Student: The target is a CdiA C-terminal tRNase domain-containing protein from Variovorax sp. WS11.

Target sequence: MSECYGVRLVRIDSKGDEKSPDFVIAEGPNAGMTVDFMFSVDTAYAGTHMNRNFLRSPGDRLAMFNRLNDHLAKADIVPLNFRNLTLENQEHLMEIINQLPPAVRTQLLIIR

Starting nanobody, numbered sequentially: QVQLQESGGGLVQAGGSLRLSCAASGRTSSIKSYGWFRQAPGKEREFVAAVSVRSGRTYNADSVKGRFTISRDNAKNTVSLQMNSLKPEDTAVYYCAAGVQRGDNGVYETYWGQGTQVTVSS

The two are predicted to dock like this:
Amino acid sequence: MSECYGVRLVRIDSKGDEKSPDFVIAEGPNAGMTVDFMFSVDTAYAGTHMNRNFLRSPGDRLAMFNRLNDHLAKADIVPLNFRNLTLENQEHLMEIINQLPPAVRTQLLIIR
Amino acid sequence: QVQLQESGGGLVQAGGSLRLSCAASGRTSSIKSYGWFRQAPGKEREFVAAVSVRSGRTYNADSVKGRFTISRDNAKNTVSLQMNSLKPEDTAVYYCAAGVQRGDNGVYETYWGQGTQVTVSS
Repeated sequence: MSECYGVRLVRIDSKGDEKSPDFVIAEGPNAGMTVDFMFSVDTAYAGTHMNRNFLRSPGDRLAMFNRLNDHLAKADIVPLNFRNLTLENQEHLMEIINQLPPAVRTQLLIIR
Repeated sequence: QVQLQESGGGLVQAGGSLRLSCAASGRTSSIKSYGWFRQAPGKEREFVAAVSVRSGRTYNADSVKGRFTISRDNAKNTVSLQMNSLKPEDTAVYYCAAGVQRGDNGVYETYWGQGTQVTVSS
């Protein structure tokens, strides 16, 4: 069992590359809510690659907007691992987040 | 394959309004979002506004927030940009863009129109 943010998470066993949330909250007042993380990386190289290709060209703004909306549609809670983003990329992402409806913004958890 | 054609550009005085339109054709069912971008001479193409096809959510650059409104007509595969309170610094070629995701783990692609000139005189 995994613990994160003071809650216990249970991995959802999905087959292959299905577009399903990664986890569900196992207990507490939020038990049963689904969770899907954005911007998780395993290595410094993967983090550098992600940041280099992220919001660097005009089209990347549209791609980021698509990714965020896809995750918000997929899961109840979407933690955003800002620790893996450069300050420039964090700022561009916040421009999008600040224009989301308040109810949608409550799905996001910024991890600093 | 997606093709985009802009229309509605022109010359307008400061404080005026214009409405740009963009018609999409081809494999339009693959489009996840539409955007408007602009490019002034000697400058990089900059983001103006985007709209999600599925959710209808919109996002504007800070420089145009409150003045420009992006909207989409689902039935006609068109996206529009209503531009109000125009300023000379809004002078640029405006490009329609369509965001497409290829496959489940594929690369995001952006398709571009040919552009339409907007000139705002003082």

All structures and binding effects here are predicted rather than measured.

Do the nanobody mutations Y34->L and A50->I hurt binding?

Tutor: Yes, predicted binding falls sharply. In CDR1, Y34 only grazes target L62, while A50 in CDR2 rests against target F65. The variant has no reliable pose. Isoleucine may crowd F65, but either mutation could be responsible. The starting design remains our reference.

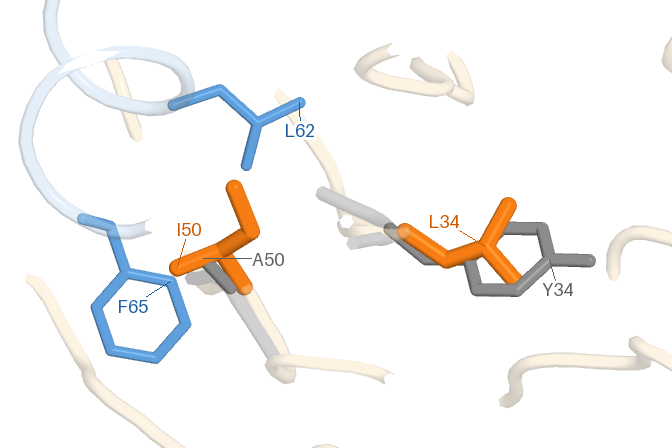
Y34->L and A50->I overlaid on the reference pose near target L62 and F65, with old side chains gray, new ones orange and target residues blue. Only one of the repeated predictions is pictured each time, with dashes for its possible hydrogen bonds; the text counts only contacts that most of the models share.

Student: With Y59->F and Y108->L, should we expect improvement?

Tutor: No, expect a steep decline. Binder Y59 hydrogen-bonds to target R61 and E95 and packs against F65, E95 and I96. Y108, in CDR3, lies against target A63, N66 and R67. Removing both hydroxyls and one ring plausibly costs too much, and no convincing complex emerges.

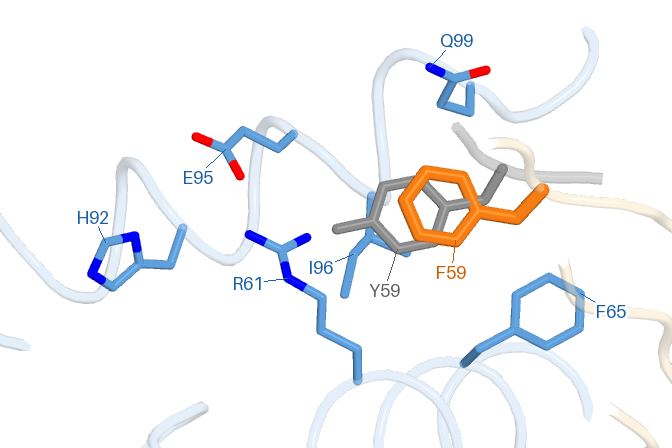
Y59->F with target R61, F65, E95 and I96.

Student: Does the variant with A50->L and G99->Q hold on more tightly?

Tutor: Seemingly not; its modelled grip loosens drastically, leaving its placement uncertain. Binder A50 touches target F65, and binder G99 in CDR3 skims target L62 and N66. Both replacements are much larger, so either might overfill its space.

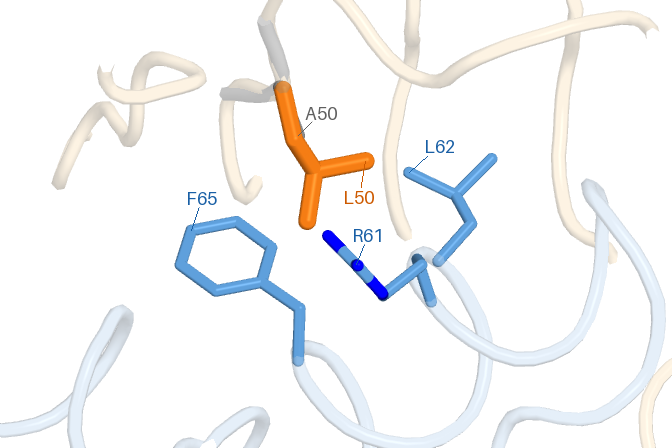
A50->L overlaid on the reference pose near target R61, L62 and F65.

Student: Do S52->N and R54->S make the binder stick better?

Tutor: Yes, predicted binding improves. In CDR2, S52 packs against target F65. Asparagine keeps that contact, reaches target N69 and hydrogen-bonds to target N66, although framework R45 loses touch with target P58. Neither residue at binder position 54 makes a lasting contact. The longer amide at 52 is therefore the likelier cause, though it is not tested alone. This step gives the new reference.

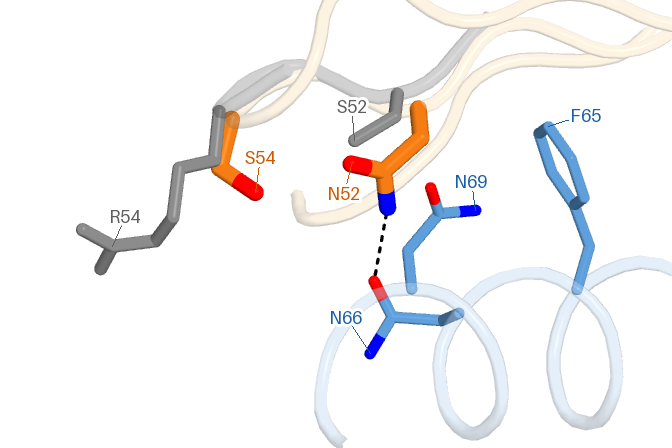
S52->N and R54->S with target F65, N66 and N69.

Student: Do R57->K and T58->I hurt binding?

Tutor: Yes, severely, by prediction. In CDR2, R57 hydrogen-bonds to target N69 and leans on target V104, while T58 brushes target F65 and Q99. Lysine keeps the charge but may miss the bond, or isoleucine may disturb the loop. Without a dependable pose, we cannot tell.

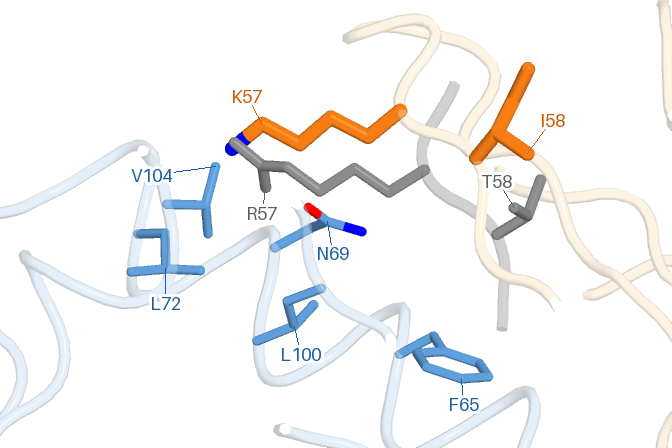
R57->K and T58->I with target F65, N69 and V104.

Student: Should we expect Y108->L alone to help?

Tutor: No, expect a large loss, with no credible docking. In the current reference, binder Y108 covers target A63, N66 and R67 and also hydrogen-bonds to D70. Leucine offers neither a flat ring nor a hydroxyl. This isolated mutation suggests that hydrophobicity alone is insufficient here.

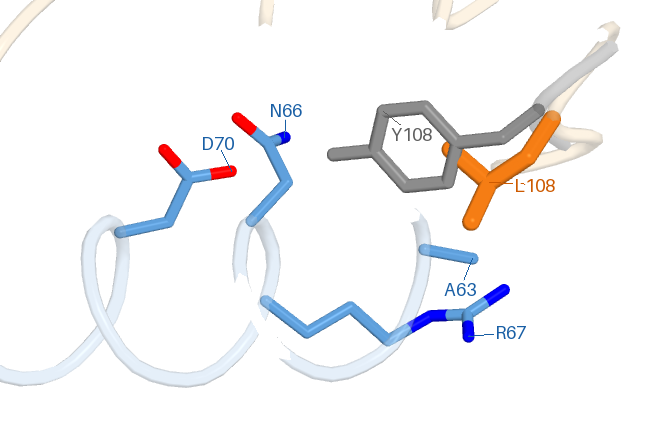
Y108->L overlaid on the reference pose near target A63, N66, R67 and D70.

Student: Does a variant with N52->F and S55->F grip more tightly?

Tutor: Seemingly not; the computed grip is far weaker and the pose unresolved. Binder N52 hydrogen-bonds to target N66, and S55, also in CDR2, to target N69. Phenylalanines can make neither bond, and probably add too much bulk against this polar stretch of helix.

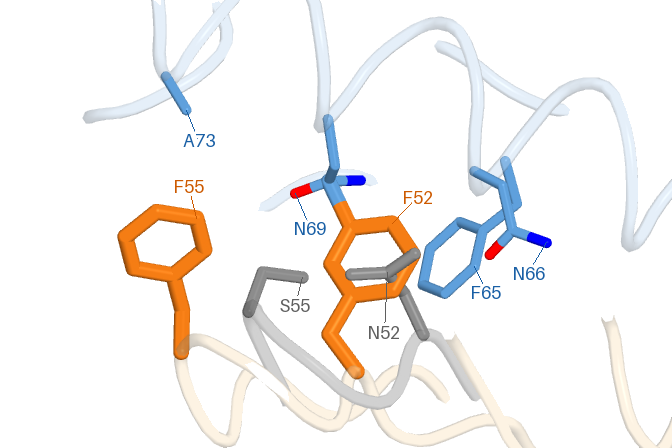
N52->F and S55->F with target F65, N66 and N69.

Student: Do A50->H and Y108->S make it stick better?

Tutor: No, predicted binding is much worse, with no trustworthy pose. Histidine puts a ring where the binder's alanine meets target F65. Serine keeps a hydroxyl at binder position 108, but is probably too short to reach target D70 or cover the helix.

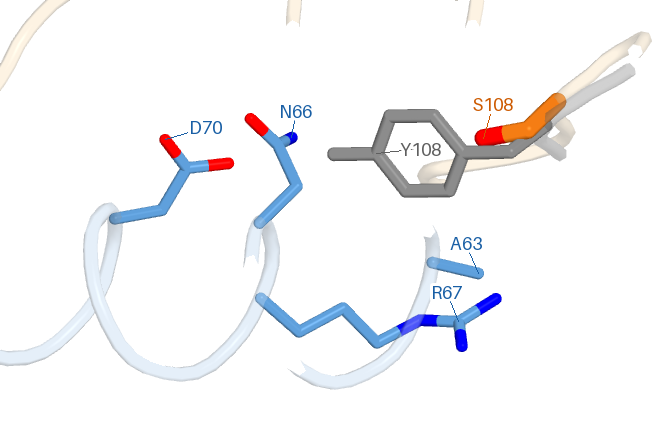
Y108->S overlaid on the reference pose near target A63, N66, R67 and D70.

Student: Do A98->L and Y108->R hurt binding?

Tutor: Yes, the predictions show a heavy loss and no settled complex. Binder A98 in CDR3 just reaches target L62, and leucine may not fit there. Arginine at 108 could in principle pair with target D70, but it gives up the ring and brings positive charge near target R67.

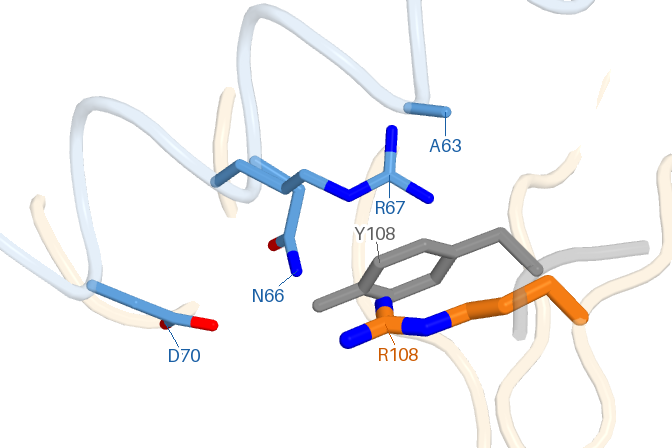
Y108->R overlaid on the reference pose near target A63, N66, R67 and D70.

Student: If we introduce Y34->S and Y59->R, should the binder improve?

Tutor: No, expect a major decline, without a clear pose. Binder Y59 now packs against target F65, I96 and Q99, a largely nonpolar patch that may suit arginine poorly. Binder Y34 hardly meets target L62, but its ring could be supporting the nanobody's loops.

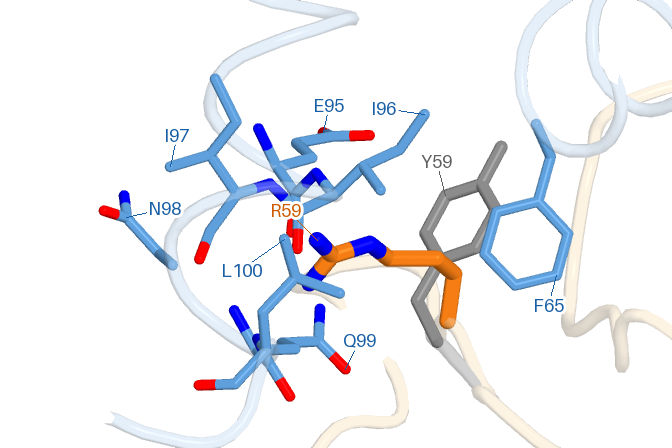
Y59->R overlaid on the reference pose near target F65, E95, I96 and Q99.

Student: Does the variant with A50->T and G106->A hold on more tightly?

Tutor: Seemingly not; its predicted hold is far poorer, and its position doubtful. Threonine adds a branch beside target F65. Binder G106 in CDR3 hydrogen-bonds through its backbone to target R67, perhaps in a conformation that alanine disfavors. Every replacement of A50 has fared badly, though always alongside another mutation.

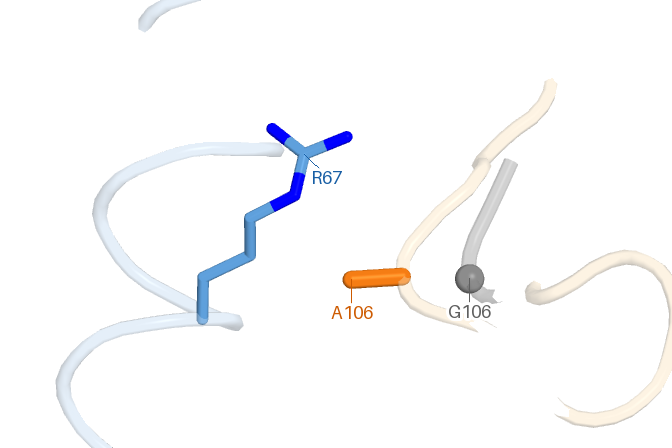
G106->A overlaid on the reference pose near target R67.

Student: Do N52->F and T110->P make it stick better?

Tutor: No, modelled binding worsens greatly, and no firm pose appears. Phenylalanine again removes the amide that bonds to target N66. Binder T110 in CDR3 sits against target G59, and proline could distort the backbone there. Their shares of the loss cannot be separated.

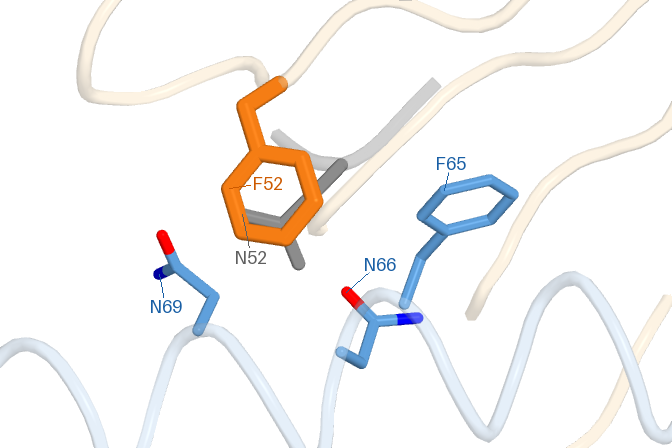
N52->F with target F65, N66 and N69.

Student: Does R57->N hurt binding?

Tutor: No, it is predicted to help. Asparagine preserves the binder's hydrogen bond to target N69 and packs against target L100 instead of V104. Positive charge thus appears unnecessary, and a shorter side chain may make the bond with less flexibility to lose. This becomes the reference.

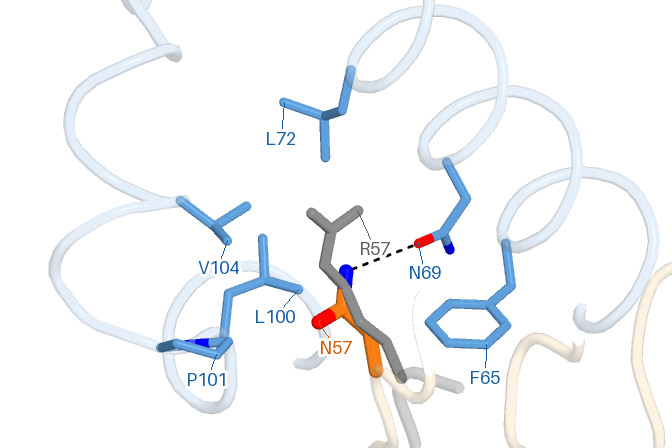
R57->N with target N69, L100 and V104.

Student: Should we expect improvement from N57->F and A97->F?

Tutor: No, expect a sharp drop, with no reliable complex. Phenylalanine at binder position 57 might suit target L100, but cannot hydrogen-bond to target N69. Binder A97, at the base of CDR3, only grazes target L62, and a ring there may disrupt the nanobody's own packing.

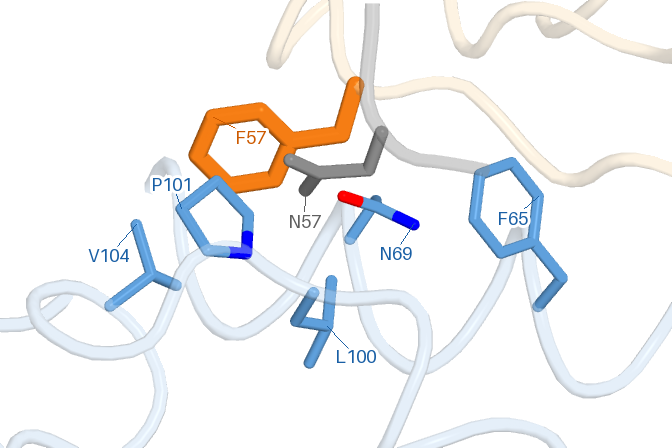
N57->F with target F65, N69 and L100.

Student: Does the G35->S variant grip more tightly?

Tutor: Seemingly not; predicted binding falls so far that no pose is convincing. Binder G35 in CDR1 has only slight contact with target L62, which does not explain the loss. There may simply be no room for a side chain.

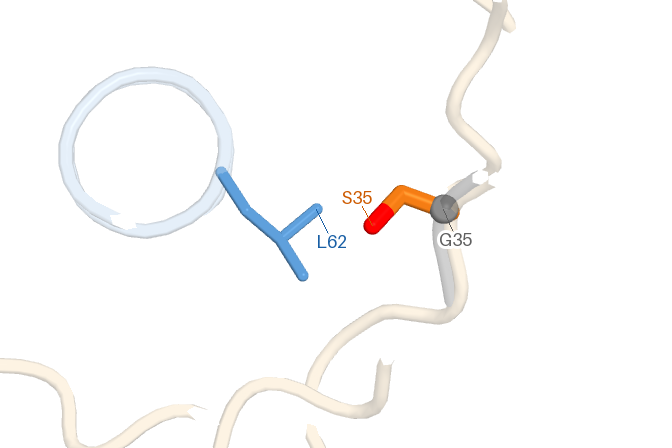
G35->S overlaid on the reference pose near target L62.

Student: Do Y59->I and D104->L make it stick better?

Tutor: No, predicted binding is worse, although a pose survives. Isoleucine keeps target F65 and Q99 but trades I96 for L100. Framework D62 and K65 also lose their packing on target E95 and Q99, respectively. In CDR3, D104 skims target E18 and K19, and leucine skims only E18. Losing the tyrosine's broad ring seems the likelier cause, so we keep the reference.

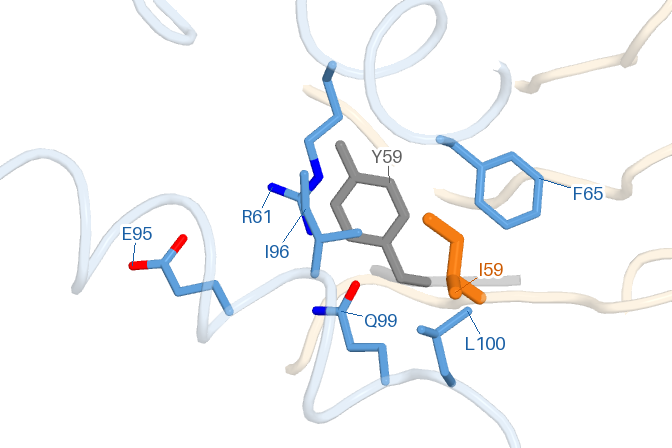
Y59->I with target F65, I96, Q99 and L100.

Student: Do S33->A and G99->S hurt binding?

Tutor: No, together they improve predicted binding. In CDR1, alanine gives up S33's hydrogen bond to target N66. Binder S99 now bonds to that residue and packs against target L62, both of which glycine barely reached. Binder N52 also regains its bond to N66, which had lapsed.

These gains apparently outweigh the costs: binder D104 approaches the like-charged target E18, and binder D62 and Y108 stop packing on target E95 and R67, respectively. Serine may fit where the earlier glutamine was too long, but neither mutation is tested alone. Both enter the reference.

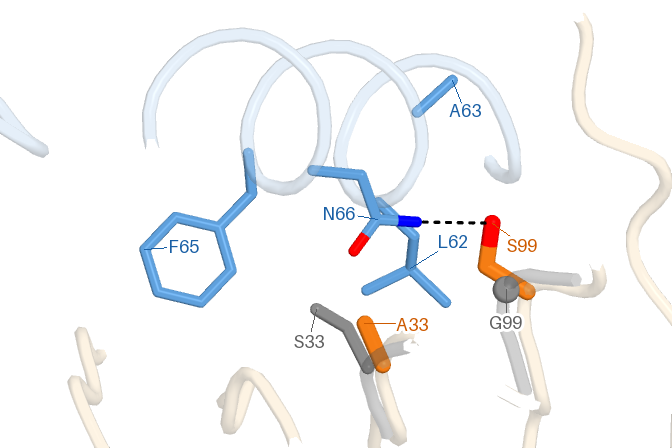
S33->A and G99->S with target L62 and N66.

Student: If we introduce N57->D, should we expect improvement?

Tutor: No, expect a large decline and no dependable pose. Binder N57 bonds to target N69 and rests on L100. Aspartate is nearly the same shape, but is negatively charged and cannot donate a hydrogen bond, as both asparagine and arginine can. Either difference could explain the loss.

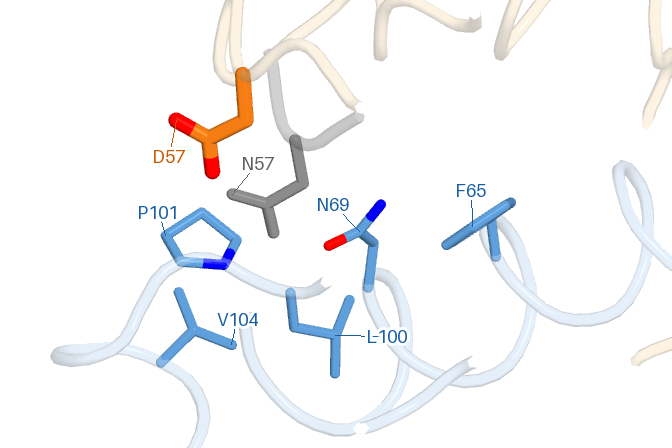
N57->D with target F65, N69 and L100.

Student: Which design is best overall?

Tutor: The one carrying S33->A, S52->N, R54->S, R57->N and G99->S. Its predicted binding is far better than the starting design's, and its interface is modelled with confidence.

Final sequence: QVQLQESGGGLVQAGGSLRLSCAASGRTSSIKAYGWFRQAPGKEREFVAAVNVSSGNTYNADSVKGRFTISRDNAKNTVSLQMNSLKPEDTAVYYCAASVQRGDNGVYETYWGQGTQVTVSS

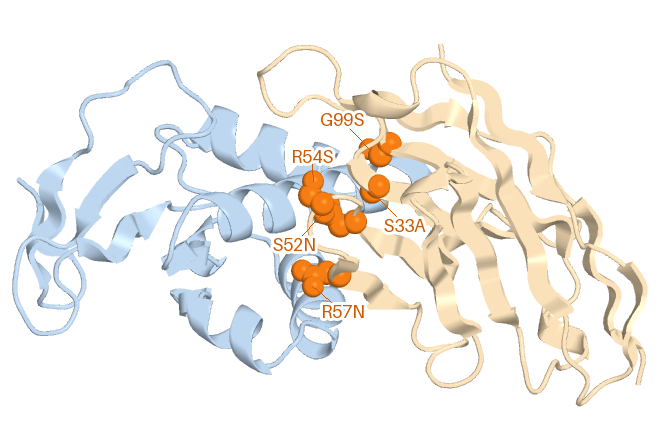
The final complex, with the target pale blue, the binder pale orange and side chains that differ from the start as orange spheres.

Student: What does this target want from a binder?

Tutor: The predictions favor a close fit along the target helix running from P58 to D70. Binder F37, F47, T110 and W112 cover its early part. Compact polar residues supply hydrogen bonds farther along: binder N52 and S99 to target N66, and binder S55 and N57 to target N69.

They also favor tyrosine at binder position 108, bonding to target D70, and at 59, spanning target F65, I96 and Q99. The backbones of binder N60 and G106 bond to target Q99 and R67, respectively.

Keep glycine at binder position 35 and, on weaker evidence from paired mutations, alanine at 50. Avoid leucine at 108 and aspartate at 57, and be wary of bulky hydrophobic residues in place of the small polar ones facing the helix.